# Fitting a minibinder around a loop phenylalanine

A phenylalanine sits in a loop of the DUF3558 domain-containing protein from Amycolatopsis, offering a flat, oily ring right beside two acidic residues. That ring and the neighbouring strands and loops formed the site for a 68-residue minibinder. Every structure and outcome described here reflects a computer prediction of the interface, and none was measured in a lab.

Target sequence: MAIAVFALASCGGASMQPTVSAAQARETALASAHAAAAAIFPPGYRLTDDFAPQLSCTDDNDQATGQIHVSVSMWVDGPDRTRNDSYYEKLKKWWTQNGWSLESDNRPRDLFANAQRDGYLMSLEGTVTGPDKGRLNIGVSSPCIWPNGTPEPRS

Starting binder: MKIEDFPIGSSKPERNALSYIEYVLKNEKLSKEEIEELKKEAIEYLESKGYNGAKEIIEKFVEWKLKQ

In silico complex, binder last:
Amino acid sequence: MAIAVFALASCGGASMQPTVSAAQARETALASAHAAAAAIFPPGYRLTDDFAPQLSCTDDNDQATGQIHVSVSMWVDGPDRTRNDSYYEKLKKWWTQNGWSLESDNRPRDLFANAQRDGYLMSLEGTVTGPDKGRLNIGVSSPCIWPNGTPEPRS
Amino acid sequence: MKIEDFPIGSSKPERNALSYIEYVLKNEKLSKEEIEELKKEAIEYLESKGYNGAKEIIEKFVEWKLKQ
Repeated sequence: MAIAVFALASCGGASMQPTVSAAQARETALASAHAAAAAIFPPGYRLTDDFAPQLSCTDDNDQATGQIHVSVSMWVDGPDRTRNDSYYEKLKKWWTQNGWSLESDNRPRDLFANAQRDGYLMSLEGTVTGPDKGRLNIGVSSPCIWPNGTPEPRS
Repeated sequence: MKIEDFPIGSSKPERNALSYIEYVLKNEKLSKEEIEELKKEAIEYLESKGYNGAKEIIEKFVEWKLKQ
């Protein structure tokens, strides 16, 4: 099982500024994941949805702020798993070329790398055990956003 | 088998916890009570590693897996 997003919803208090909506954040996350996949995998790959929850953002006291992270996560099938390291190198190059800042590359211990852009976090993660070992999952999570784009009214 | 002994080779506690839950649910038939114990074990593990939001992600993940 792969977890597309490991970001914790920890902010030093919610901004009262408007944000994109959850729908807009999901659209951006999905578009980013599709663009990256198209750039790094040979033709014929397939994307299938995986677990991608909306998660609460919290303040410094672990209290929900009303903001959420929106995420997408998709299994990648079709690519030759013996070439996984090459896909990671292509992704890191694509990240640099498209304004994403690399945050980690945990290979070879973990088949995992991630990068961020404008508060969005993209990851490529490989299954580490079992018959699906080496199966890749691409995921993107949003920064903390208001679900409807604006802070909720008081009560 | 305990969650910290699960051989997934990951340095990321969240990945360990979710992979462990998936493994147990796939390979064992659990009662409702046993599923609650599994969730509790995973939540406590993540909290011990300093993970914020452990309850939310574990509950959502189990709900998602049981719907499949």

At the start, the target's F51 was surrounded by L18 from the binder's first helix and I57, K60, F61 and W64 from its third. Binder E56 hydrogen-bonded to target S56 nearby. Across the site, binder S11, K12 and R15 met target D110, F112 and E125, respectively. Each round made two changes to the best design so far, so the reasons offered for its outcome are inferences.

## The early loop and the helices

Round 1 combined I8->T in the binder's early loop with R15->N in helix 1, and was predicted to be harmful. I8 had only grazed target V128, but R15 had formed a salt bridge with target E125. The variant could not be placed reliably, perhaps because short, neutral asparagine cannot replace that charge pair.

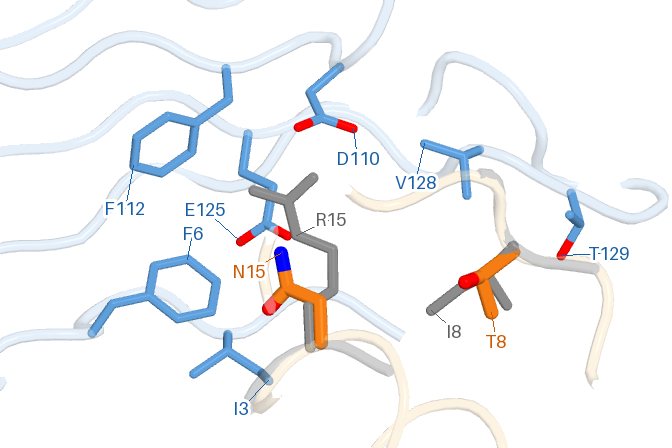
R15->N and I8->T overlaid on the earlier pose near target E125, V128 and T129, with old side chains gray, new ones orange and target residues blue. Dashes in these pictures mark polar contacts in a single prediction; the text counts only contacts that most of the models share.

In round 2, the loop changes S10->H and Y51->A were predicted to be very harmful. Binder S10 had brushed target D110, and binder Y51 had no lasting target contact. Those sparse contacts do not explain why the variant lacked a dependable pose.

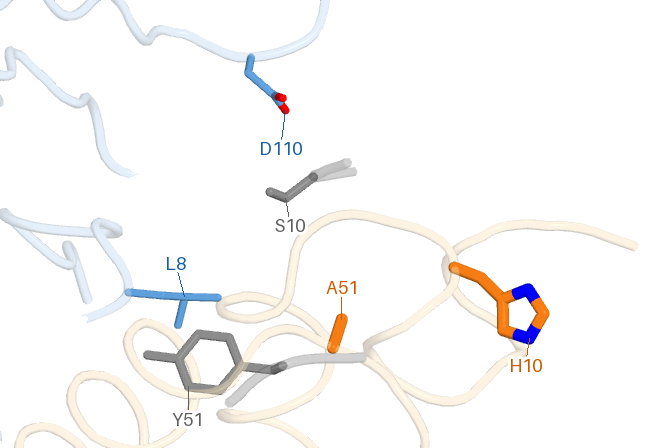
S10->H and Y51->A overlaid on the earlier pose, with target L8 and D110.

Round 3 brought G9->V in the loop and I57->L in helix 3, a pair predicted to be very helpful. L57 lay against target F51 and L55, as isoleucine had, while position 9 moved its light touch from target D110 to V128 and T129. The binder shifted, and S11 lost its backbone hydrogen bond to D110. A stiffer loop or a better-fitting hydrophobic shape could be responsible. Both changes were carried forward.

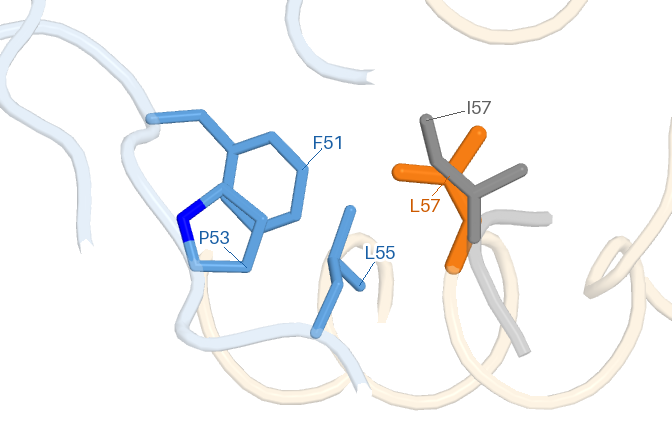
I57->L beside target F51, P53 and L55.

R15->Q and L57->E, the helix changes of round 4, were predicted to be very harmful. R15 had been making salt bridges with target D50 and E125, and L57 had covered target F51 and L55. No clear placement emerged. Removing a positive charge from acidic partners and pressing a carboxylate onto an oily patch could each be costly.

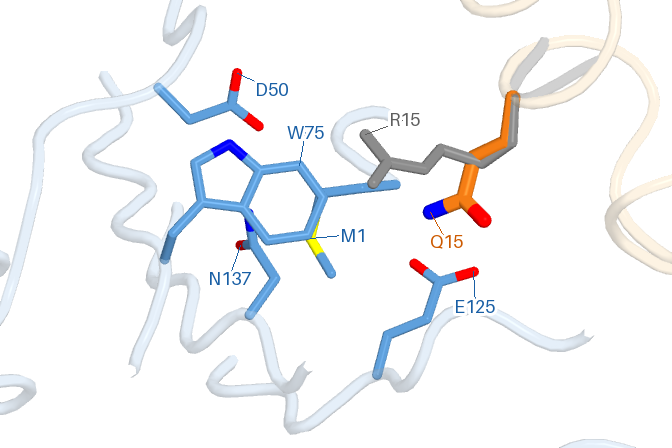
R15->Q overlaid on the earlier pose near target D50, W75 and E125.

## Beside the target's two phenylalanines

Round 5 tried N52->K, in the loop before helix 3, with W64->K, and was predicted to be harmless. N52 had skimmed target D62, and W64 had rested on target D50 and F51. Neither lysine found a steady partner, but the binder adopted a different pose, which may have offset the lost ring. As with every tie, the best design so far stayed in place.

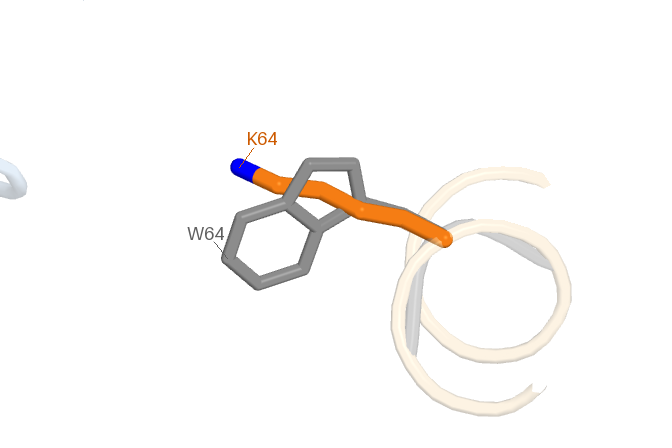
W64->K with the old binder overlaid on the new pose and no target residue near enough to draw.

The prediction for round 6, V9->S and K12->S in the early loop, was also harmless. S9 lightly touched target D110 and V128, while S12 gave up the lysine's contact with target F112. That contact appeared dispensable here, as did valine itself at position 9.

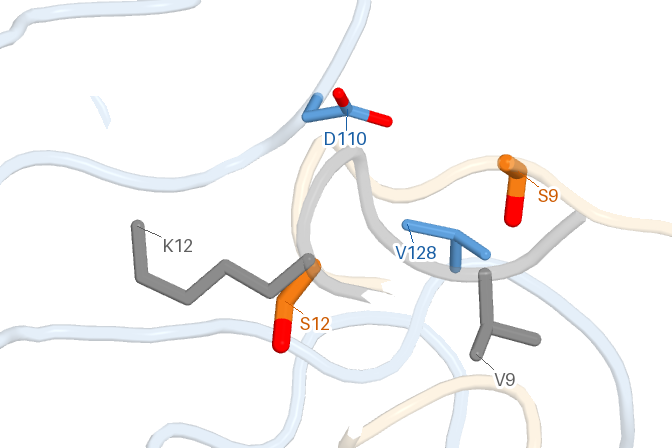
V9->S and K12->S near target D110 and V128, with the old binder overlaid on the new pose.

Round 7 paired K12->A with E14->L in helix 1 and was predicted to be harmful. Contact with target F112 vanished again, although binder I8 gained a backbone hydrogen bond to target T129. Position 14 had no steady partner before or after. Since serine had been tolerated at 12, the cost may have come from an exposed leucine, but the contacts do not settle it.

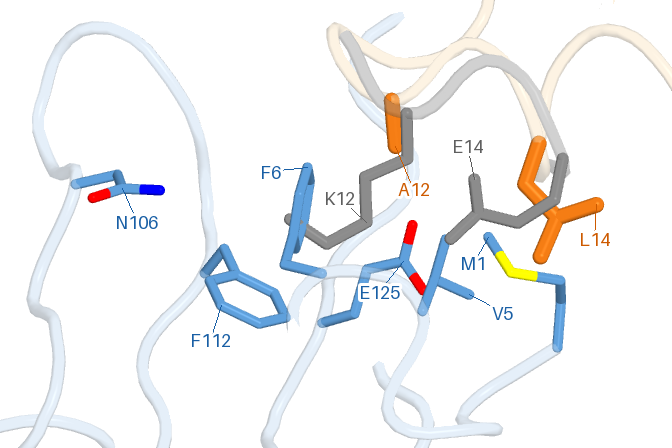
K12->A and E14->L with target N106, F112 and E125.

S11->R in the loop and W64->A in helix 3 made round 8, predicted to be very harmful. The serine had hydrogen-bonded to target D110, and the tryptophan had covered target D50 and F51. Arginine can pair with aspartate, yet the variant had no reliable pose, possibly because it was too long for the serine's place.

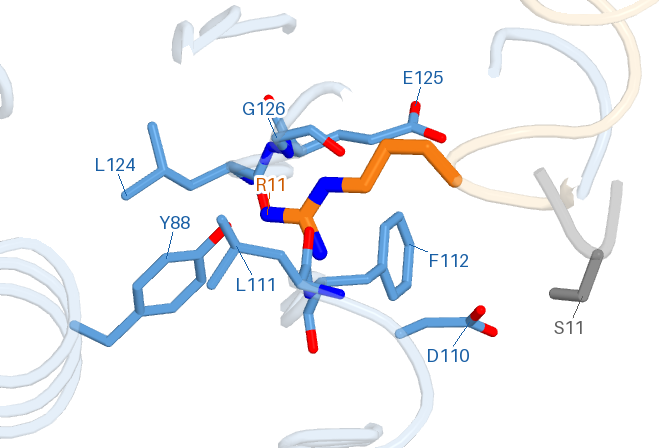
S11->R overlaid on the earlier pose among target D110, F112 and E125.

Round 9 put S11->Y and W64->L at the same positions and was likewise predicted to be very harmful. Tyrosine kept a hydroxyl and leucine kept hydrophobicity, but the placement was again uncertain. A hydroxyl at the far end of a ring probably cannot meet target D110 as serine's did.

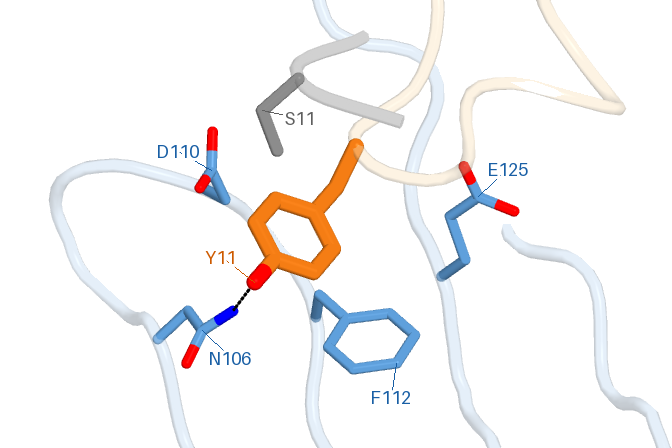
S11->Y near target N106, D110 and F112.

## Helix 3 and the neighbouring strand

In round 10, E56->L and W64->V, both in helix 3, were predicted to be very harmful. E56 had lain along target L55 and S56, hydrogen-bonding to both the backbone and the side chain of S56. Leucine can make neither bond, and valine offers target F51 much less surface than tryptophan. Either loss might explain why no trustworthy pose remained.

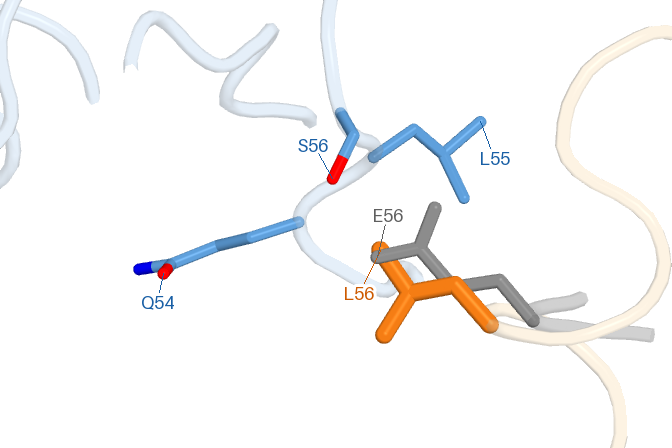
E56->L beside target Q54, L55 and S56.

Round 11 joined the loop change I8->L to W64->K, and the pair was predicted to be very harmful. I8 had only brushed target T129, while W64 had leaned on target D50 and F51. The variant could not be positioned with confidence. Because the same lysine was tolerated in round 5, the accompanying change seemed to matter.

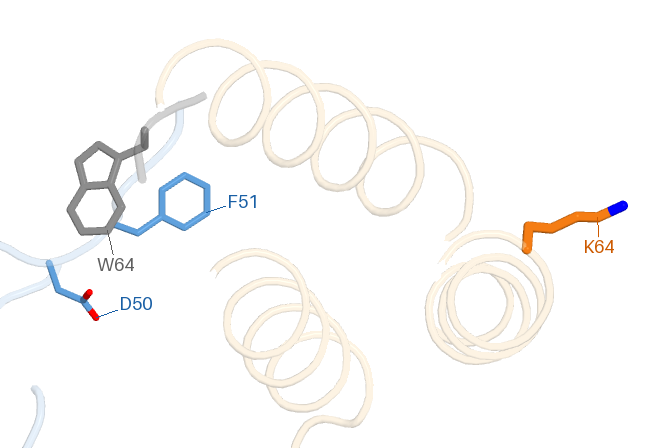
W64->K overlaid on the earlier pose beside target D50 and F51.

For round 12, G53->N in the loop before helix 3 and K60->Q within it were predicted to be helpful. Where glycine had made no steady contact, N53 touched target L55 and hydrogen-bonded to the backbone of target S56. Q60 kept the lysine's contact with target F51 and its bond to the Q54 backbone, and both Q60 and L57 now reached target P53. Amides suit exposed backbone because they can donate and accept hydrogen bonds, which may explain the gain. This became the best design so far.

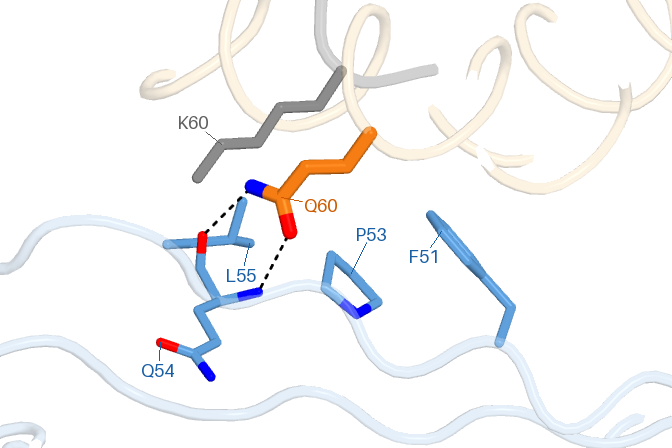
K60->Q with target F51, P53, Q54 and L55.

## Rings and polar contacts across the site

Round 13 tested K12->Y and W64->F, which were predicted to be harmless. Y12 lay against target A4 and F112 and hydrogen-bonded to target N106, while F64 kept the tryptophan's contacts with target D49, D50 and F51. Among other adjustments, binder K65 gained a salt bridge to D49 and binder L18 left F51. The new contacts brought no net advantage, and neither change was kept.

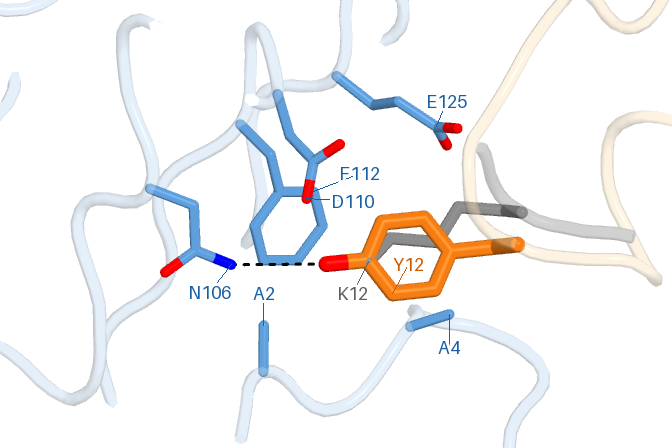
K12->Y among target A4, N106 and F112.

The helix changes R15->L and F61->W were predicted to be harmful in round 14. L15 still touched target W75, E125 and N137, but lacked the arginine's salt bridge to E125 and hydrogen bond to N137. W61 met target F51 as phenylalanine had. The missing polar bonds offer the likelier explanation, though the larger ring may have contributed.

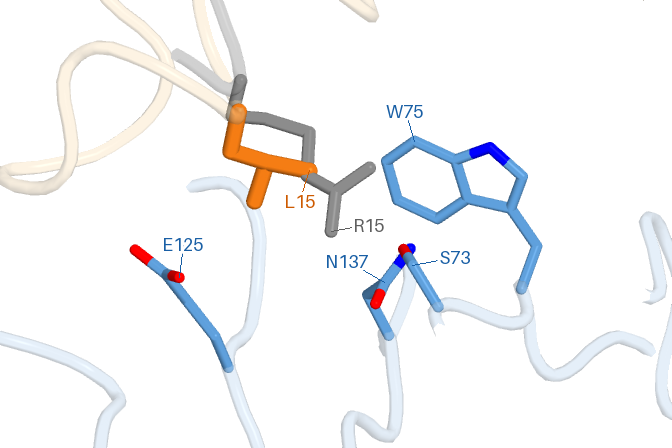
R15->L with target S73, W75, E125 and N137.

Round 15, I8->G with W64->F, was predicted to be very harmful. I8 had been making a backbone hydrogen bond to target T129, and W64 had covered target D49 through F51. No dependable pose survived. Since F64 was tolerated in round 13, suspicion falls on glycine, whose flexibility could loosen the loop.

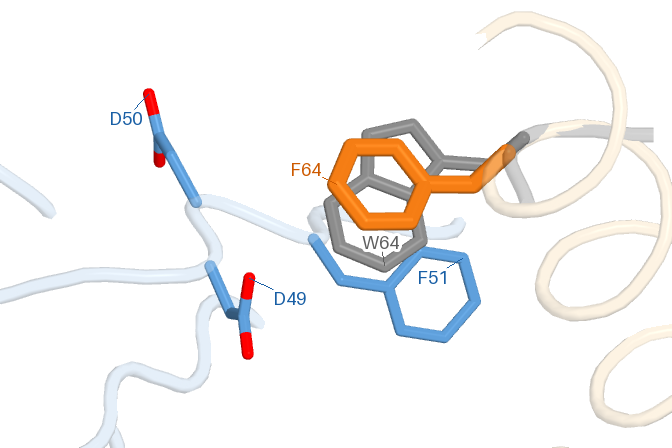
W64->F overlaid on the earlier pose near target D49, D50 and F51.

K12->T in the loop and E56->N in helix 3 followed in round 16 and were predicted to be very harmful. T12 left target F112. The shorter N56 still touched target L55 but lost both hydrogen bonds to S56, and binder S11 lost its bond to target D110. Together with round 10, this suggested that glutamate's reach and hydrogen bonding mattered.

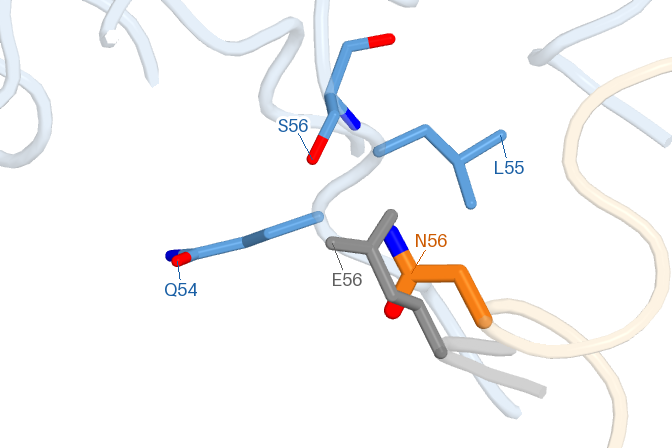
E56->N beside target Q54, L55 and S56.

Round 17 made the loop changes V9->I and N53->E, predicted to be harmless. I9 preserved the valine's backbone-to-backbone hydrogen bond with target V128. E53 stayed against target L55 and exchanged the bond to the S56 backbone for one to target H69, apparently an even trade. Neither was carried forward.

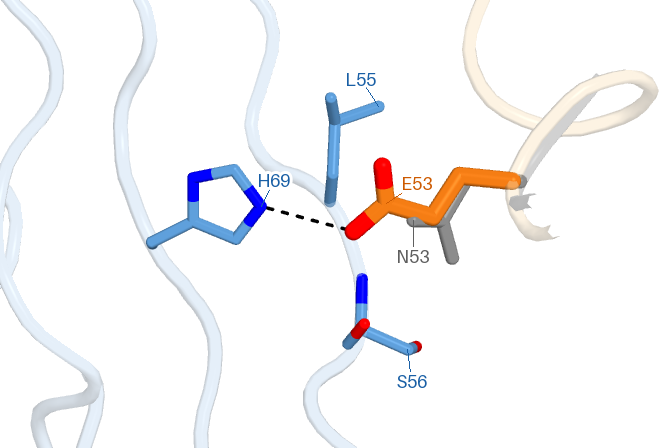
N53->E with target L55, S56 and H69.

In round 18, V9->Q and R15->F were predicted to be harmful. Q9 kept the backbone bond to target V128 and added one to T129. F15 settled against target W75 and T127 but lost the bonds to E125 and N137. As with leucine, hydrophobic contact seemed a poor substitute for arginine's charged tip.

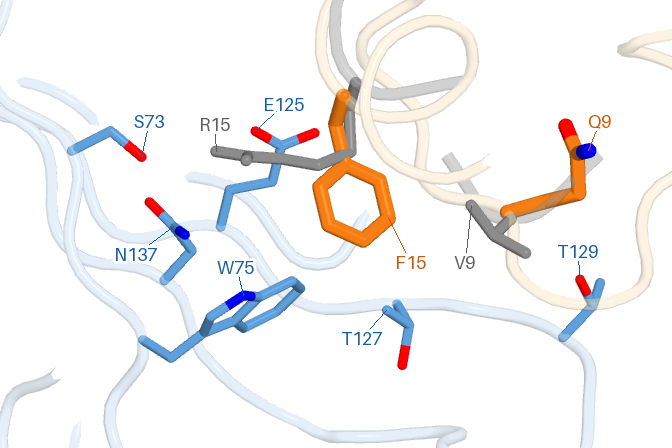
R15->F and V9->Q among target W75, E125, T127, T129 and N137.

## The whole interface

The best design overall came from round 12. It carried G9->V, G53->N, I57->L and K60->Q, ranked far above the start, and had a confidently predicted interface.

Final binder: MKIEDFPIVSSKPERNALSYIEYVLKNEKLSKEEIEELKKEAIEYLESKGYNNAKELIEQFVEWKLKQ

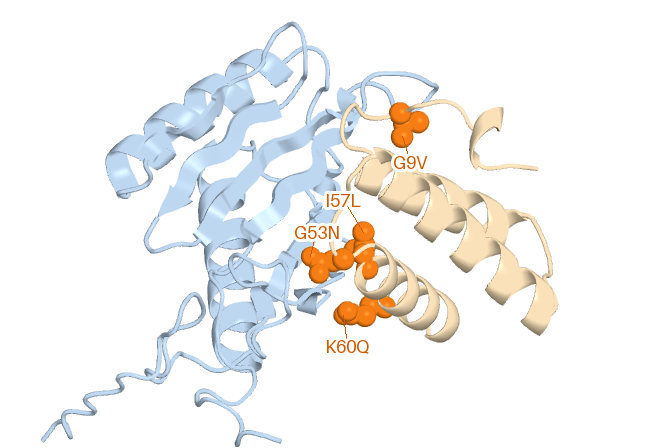
The final complex, with the target pale blue, the binder pale orange and the side chains that differ from the start as orange spheres.

The predictions favor a hydrophobic collar around target F51, built from binder L18, L57, F61 and a ring at 64, where phenylalanine could stand in for tryptophan in one pairing. Along target Q54 to S56, they favor side chains that can hydrogen-bond to backbone: glutamate at 56, glutamine at 60 and asparagine at 53, though glutamate was also tolerated there.

Across the site, they favor arginine at binder position 15 facing target E125 and N137, a small serine at 11 facing target D110, and isoleucine at 8 in a loop whose backbone meets target V128 and T129. Positions 9 and 12 accepted more variety. With the caution that all changes came in pairs, the predictions argue against a neutral residue at 15, bulk at 11, a negative charge at 57, and a shorter or nonpolar side chain at 56.